# Side-chain replacements in a minibinder for an ArsR family regulator

The target is an ArsR family transcriptional regulator from Methylophilaceae.

Target sequence: MQPLRVETAQEVEYFLSALLGDMLAETQRGRKTIPMAALCKRLSVRMSTLQRHLTSLAEHGVVTVHCDDAGRWTTELTAYGMGLFDQLAA

Starting binder sequence: SEKLKKLTKKSEYKITIIPIMISFTIPFIIDFIEDAEKALEEAKGEGGKKRREIIEKAKREIEQNLRIIEEGIKRKEEEKREYKREAKEILS

The predicted pose of the binder on its target:
């Protein structure tokens, strides 16, 4: 899997919007707890890359990250994170 | 005043989002470093020209991402100055 390349702030902002938008869409379908492997597949990013991005967002209160009883990594948008997406999409 | 409240909320959002964007850029830098380390290991025993090309590519990618961070820091400072200027006008 090729790593995602960013060269501008706009590209960083685009990827952030794509990640949060995907998570919001899943939340609206009733899937608040989202498997990170599913996000990797839909966004075409490595698990290590996604984990670092989600850890960064968790430090700012945008998402939470969990490991379930089966050892699967999952993530969930916070209310703050849902509001942040609306501001980025504008 | 209502004008000041509206300005403050707008400024708080702009100032808040910039550190998130900066933090979100760092994983890309880490990816570039890891990719370069892997490429250099795979080029073990190859000529010095190929290894130099790998290093120079990684340096360019890292420098581009560091400029994104620098621009973010500068933008945050400018937003603070603009807030102070506009708030002073409202209160005068």
């Amino acid at each position: 899997m090729q790593p995602l390349r960013v060269e501008t702030a706009q590209e960083v902002e685009y990827f952030l919007s794509a990640l949060l938008g995907d998570m919001l869409a899943e939340t609206q379908r009733g899937r608040k707890t989202i498997p990170m492997a599913a996000l990797c597949k839909r966004l075409s990013v490595r698990m290590s890359t996604l984990q670092r991005h989600l850890t960064s967002l968790a430090e700012h209160g945008v998402v939470t990250v969990h490991c379930d009883d089966a050892g699967r990594w999952t993530t969930e948008l916070t209310a703050y994170g849902m509001g942040l997406f609306d501001q980025l999409a504008a | 005043s209502e004008k000041l409240k509206k300005l403050t909320k707008k400024s708080e959002y702009k100032i808040t989002i910039i550190p998130i964007m900066i933090s979100f850029t760092i994983p890309f830098i880490i990816d570039f470093i890891e990719d370069a380390e892997k490429a250099l290991e795979e080029a073990k025993g190859e000529g010095g020209k190929k290894r130099r090309e790998i290093i120079e590519k990684a340096k360019r990618e890292i420098e581009q991402n560091l400029r994104i961070i620098e621009e973010g820091i500068k933008r945050k400072e400018e937003e603070k100055r603009e807030y102070k200027r506009e708030a002073k006008e409202i209160l005068s």

All structures and binding outcomes here are computed predictions, untested by experiment.

## The middle of the first helix

The first candidate, P27I/F32I, is predicted to strengthen binding. Binder Ile27 rests against target Arg52 and His53, as the proline did, while Ile32 gives up the phenylalanine's contact with target Arg5. Removing a proline may steady the helix, although the effects of the two replacements cannot be separated. This candidate becomes the working design.

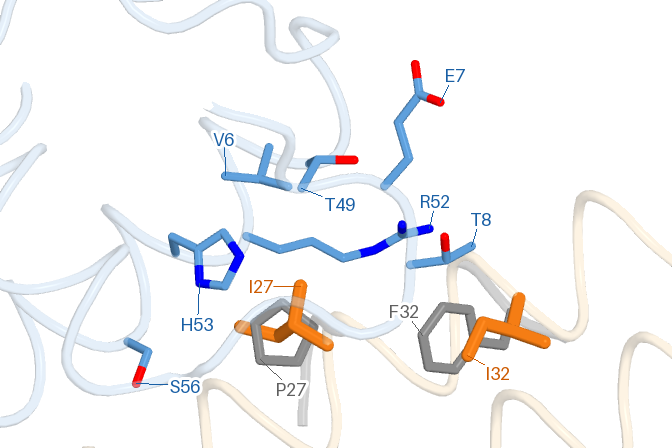
P27I/F32I near target Val6, Arg52 and His53, with old side chains in gray, new ones in orange and target residues in blue. Each close-up shows one of several predicted models, with close polar atoms joined by dashes; the discussion ignores those that don't recur across predictions.

With F28Y, the modelled interface deteriorates. The binder's ring still meets target Val12 and His53, but trades Phe15 for Val6. The added hydroxyl probably suits these largely nonpolar surroundings poorly, and the binder keeps Phe28.

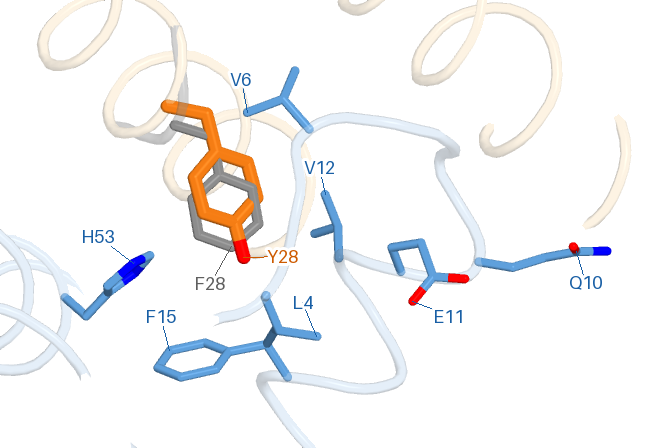
F28Y among target Val6, Val12, Phe15 and His53.

M21R/F24L is predicted to weaken binding sharply. In the working design, Met21 lies against target Val12 and Glu13, and Phe24 sits among target Val12, Phe15, Leu16, His53 and Leu57. The candidate cannot be placed reliably on the target. A smaller side chain in this hydrophobic pocket, a new charge beside it, or both may be responsible.

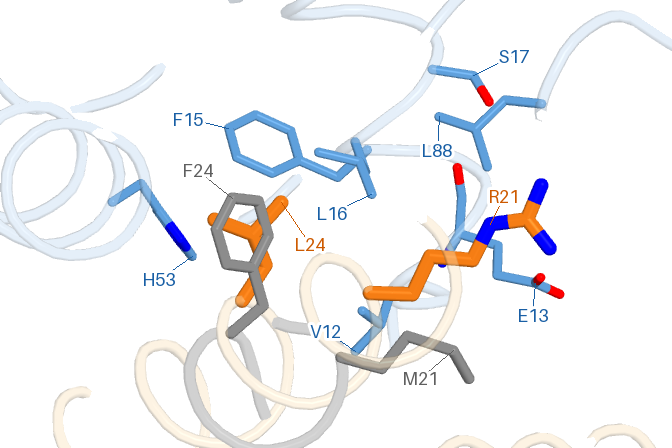
M21R/F24L laid onto the working design's pose, near target Val12, Glu13, Phe15 and Leu16.

## The second helix beside target Ala9

G72L improves the modelled interface greatly. Binder Gly72 has no consistent partner, whereas leucine reaches target Ala9. Elsewhere, binder Met21, Phe24 and Phe28 gain target Ala9, Leu19 and Leu4, respectively, although both rings lose target Val12. Leucine plausibly helps by covering nonpolar surface and by favoring a helix more than glycine does. It joins the working design.

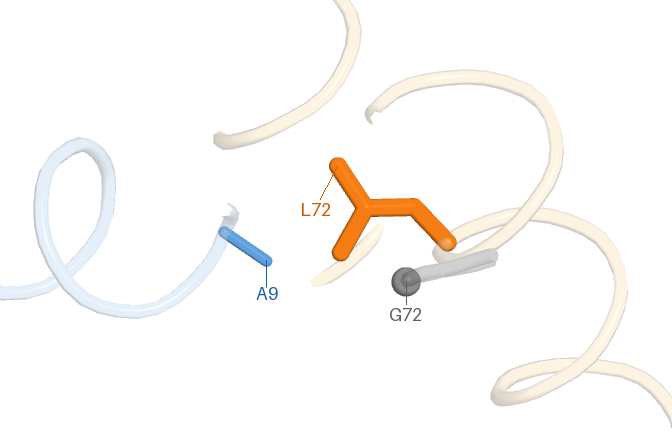
G72L beside target Ala9, with the old binder laid onto the new pose.

## Around target Arg52 and His53

Predicted binding is essentially unchanged by I27M/E34I. Binder Met27 keeps the isoleucine's contacts with target Arg52 and His53, while Ile34 only grazes the Arg52 with which glutamate formed a salt bridge. That bridge seems dispensable here, though new hydrogen bonds elsewhere may compensate. Neither replacement is kept.

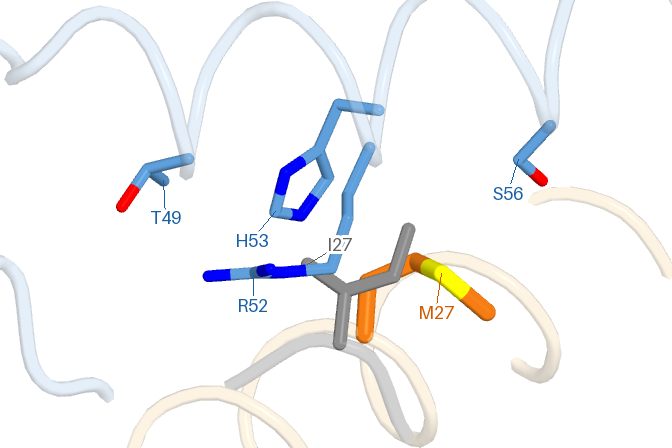
I27M beside target Arg52 and His53.

The modelled interface deteriorates badly with I30D/D31W. Binder Ile30 formerly leaned on target Arg52, and Asp31 formed salt bridges with target Arg46 and Arg52 and a hydrogen bond to Thr49. The binder now sits differently: its Trp31 meets target Arg5, and its Asp30 hydrogen-bonds to target Ser56 but lies near the like charge of Glu59. Lost charge pairing and new repulsion may both contribute.

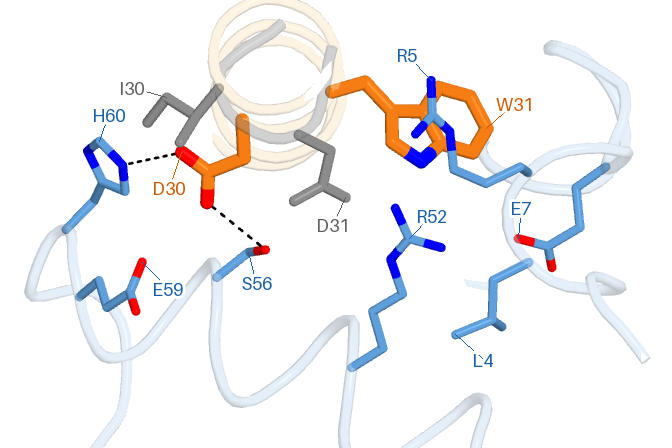
I30D/D31W near target Arg5, Arg52, Ser56 and Glu59, with the old binder laid onto the new pose.

F28S is predicted to weaken binding. Binder Phe28 spans target Leu4, Val6, Phe15 and His53, but serine only brushes Leu4 and Val6. Together with the tyrosine result, this suggests that the site prefers a side chain that is both large and nonpolar.

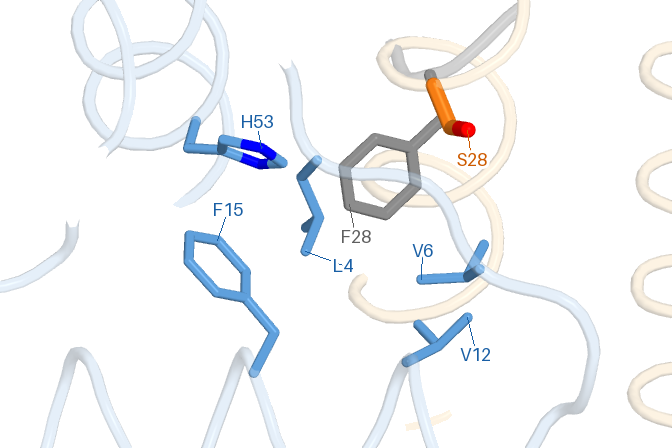
F28S among target Leu4, Val6, Phe15 and His53.

For D31Y/E34Y, the prediction is much weaker binding. No dependable arrangement of the complex emerges, so the tyrosines' contacts are unknown. Both replacements remove binder carboxylates that paired with target Arg52, and Asp31 also served target Arg46 and Thr49. Bulky neutral rings are probably poor substitutes at this positive patch.

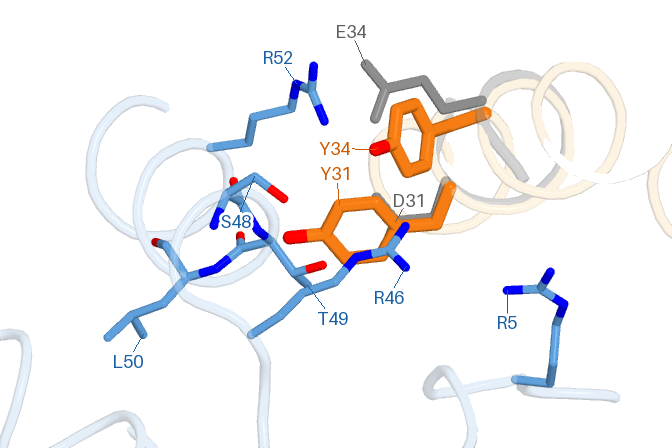
D31Y/E34Y laid onto the working design's pose, near target Arg46, Thr49 and Arg52.

## The second helix along target Val6 to Glu13

I27Y/I68R makes the modelled interface deteriorate severely. Binder Tyr27 retains target Arg52 and His53. Binder Ile68, however, lay along target Val6, Glu7, Thr8, Ala9 and Val12, and arginine keeps only Glu7 and Thr8. Losing the nonpolar partners is a likely cause, although the tyrosine may share the blame.

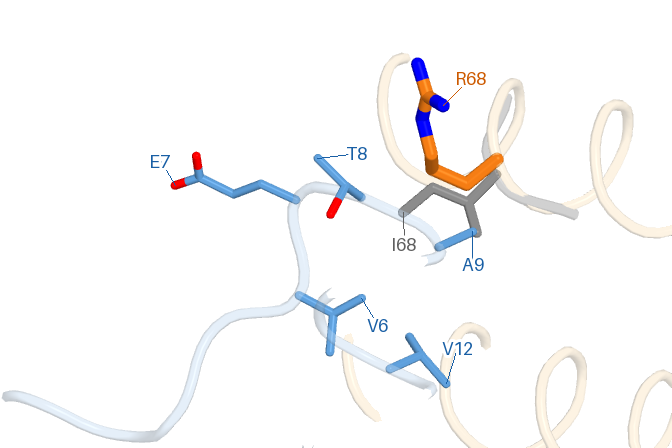
I68R beside target Val6, Glu7, Thr8, Ala9 and Val12.

L72F leaves predicted binding about the same. The binder's new ring extends beyond target Ala9 to Val12 and Glu13, but binder Met21 loses target Ala9 and binder Ile68 loses target Val12. Extra bulk appears merely to redistribute the packing, and Leu72 stays in the working design.

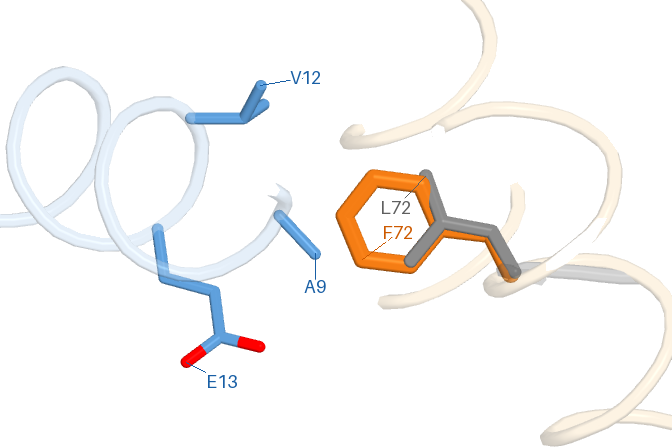
L72F beside target Ala9, Val12 and Glu13.

## The hydrophobic face and its borders

With Y13D/E61Q, the modelled interface holds roughly steady. Binder Asp13 keeps target Gln87 but loses the tyrosine's contacts with Leu84 and Leu88. Binder Gln61 offers target Arg5 a hydrogen bond in place of a salt bridge. Both positions seem tolerant, but the pair is not carried forward.

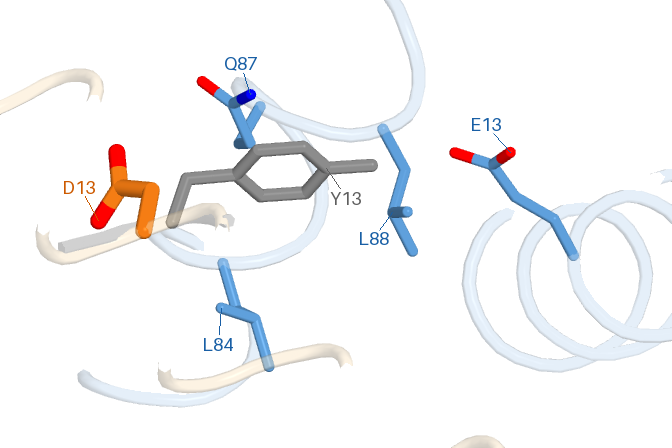
Y13D near target Leu84, Gln87 and Leu88.

I17Y/I68M is predicted to weaken binding greatly. Binder Tyr17 keeps target Leu16, exchanges Leu84 for Leu88 and hydrogen-bonds to Glu13. Binder Met68 retains only target Ala9 from the isoleucine's broad footprint. This again suggests that branched isoleucine fits position 68 well, though neither candidate changes that position alone.

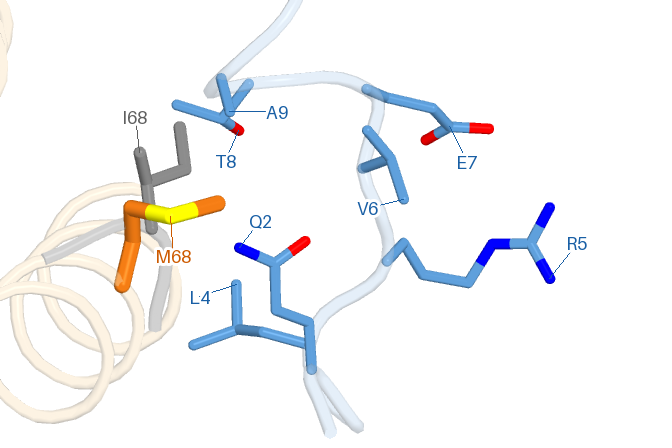
I68M near target Val6, Glu7, Thr8 and Ala9.

K9Y/F24M makes little difference to predicted binding. Binder Tyr9 settles against target Gln87, which lysine scarcely reached. Binder Met24 holds target Phe15, Leu16 and His53 but loses Leu19 and Leu57. A flexible hydrophobic chain may fill the pocket adequately, or the tyrosine may offset a loss. The working design is unchanged.

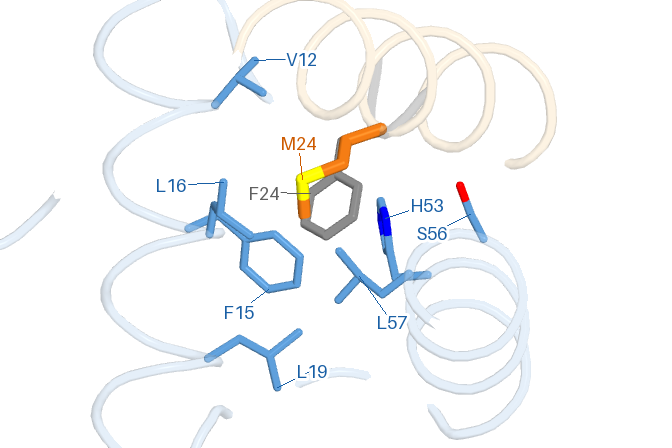
F24M among target Phe15, Leu16, Leu19, His53 and Leu57.

## The flanks at target Arg5 and His60

Under D35L/Q64G, the modelled interface deteriorates steeply, and the binder finds no convincing placement. In the working design, Asp35 pairs with target Arg5 and Arg46, while Gln64 hydrogen-bonds to the backbone of target Glu7. Neither new residue can supply these side-chain interactions, and glycine may also loosen the second helix.

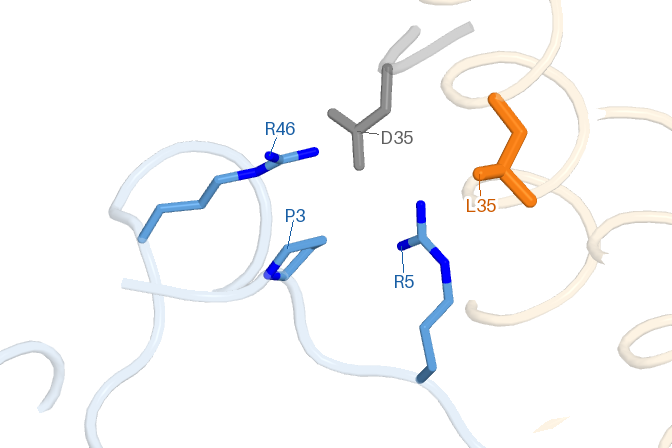
D35L laid onto the working design's pose, near target Pro3, Arg5 and Arg46.

I20Q/D35I is expected to weaken binding severely. The complex is again too uncertain to yield new contacts. Glutamine puts a polar group where binder Ile20 nestled against target Leu16, Leu57 and His60, and the charge of binder Asp35 is lost once more. Either change could account for the result.

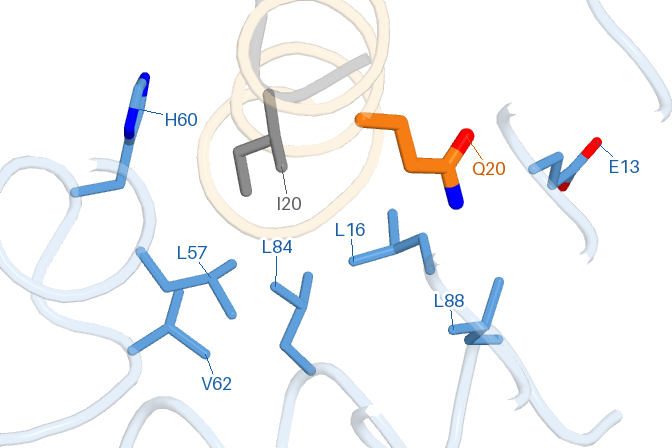
I20Q laid onto the working design's pose, near target Leu16, Leu57 and His60.

With I20H/S23L, predicted binding is far weaker, and no trustworthy pose results. Binder Asp35 is intact here, so the trouble presumably lies near target His60. Histidine may fit the niche of binder Ile20 poorly, or leucine may crowd the spot where binder Ser23 only skimmed target Ser56 and His60.

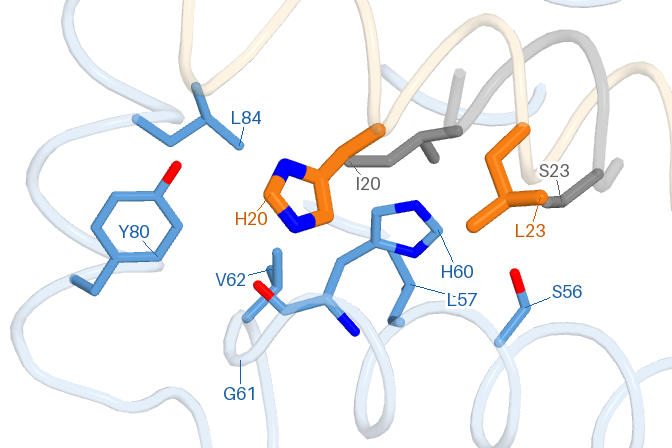
I20H/S23L laid onto the working design's pose, near target Ser56, Leu57 and His60.

## The edge at target Leu84 and Gln87

Y13L/S23A leaves the modelled interface much as it was. Binder Leu13 keeps only target Gln87 among the tyrosine's partners, and binder Ala23 makes glancing contact with target Ser56. Neither the ring nor the serine hydroxyl appears essential, and the candidate is set aside.

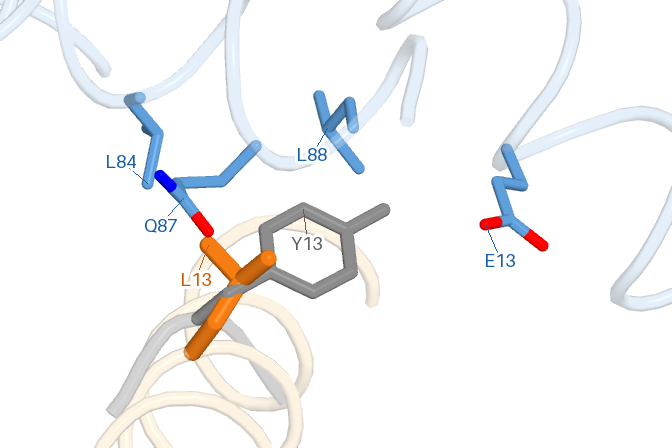
Y13L near target Leu84, Gln87 and Leu88.

Y13I/P19Y is predicted to strengthen binding. Binder Ile13 holds target Leu84 and Gln87 but loses Leu88, while binder Tyr19, like the proline, hardly reaches target His60. Binder Lys10 and Lys14 now meet target Gln87, and binder Thr16 meets target His60. The replaced residues' own contacts do not explain the gain. Removing proline may let the helix settle better, but that replacement is not tested alone. Both are kept.

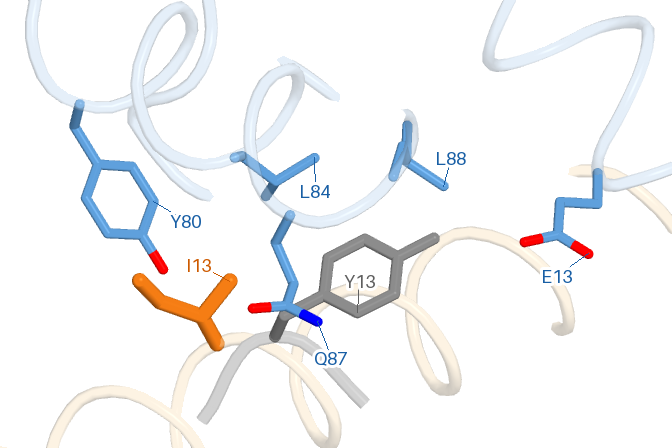
Y13I near target Leu84, Gln87 and Leu88.

## The whole interface

The best design carries Y13I/P19Y/P27I/F32I/G72L. Its interface is modelled with confidence, and it is predicted to bind much more strongly than the starting binder.

Final binder sequence: SEKLKKLTKKSEIKITIIYIMISFTIIFIIDIIEDAEKALEEAKGEGGKKRREIIEKAKREIEQNLRIIEELIKRKEEEKREYKREAKEILS

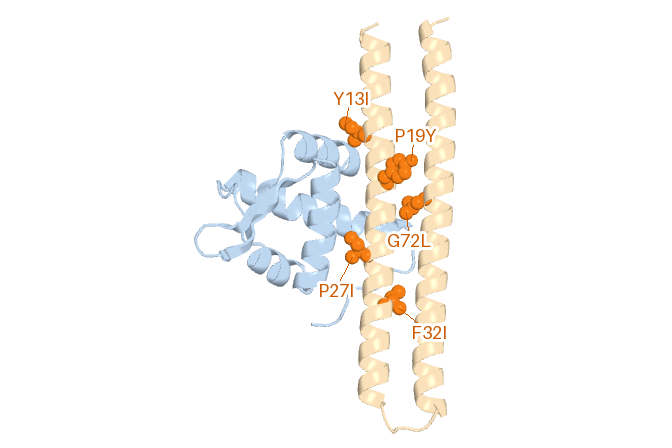
The whole final complex, with the target in pale blue, the binder in pale orange and side chains that differ from the start as orange spheres.

The predictions favor a binder whose first helix presents a nonpolar stripe of Ile17, Ile20, Met21, Phe24 and Phe28 to the target surface around Val12, Phe15, Leu16, Leu57 and Leu84. The evidence is clearest at binder position 28, where phenylalanine outperforms tyrosine and serine, while position 24 accepts methionine in one pairing. On the second helix, they favor Ile68 and a sizeable hydrophobic residue at 72, either leucine or phenylalanine, over target Ala9.

Beside this stripe, the models prefer acidic binder residues at 31 and 35, facing the target's Arg5, Arg46 and Arg52 patch. Binder positions 13, 34 and 61 appear more forgiving. The changes to avoid, judging from paired replacements, are removing the acids at 31 and 35, placing polar side chains at 20 or a charge at 21, and exchanging Ile68 for a long flexible chain. Every predicted gain includes the removal of a helical proline or glycine, which suggests that this target is best met by steady, uninterrupted helices.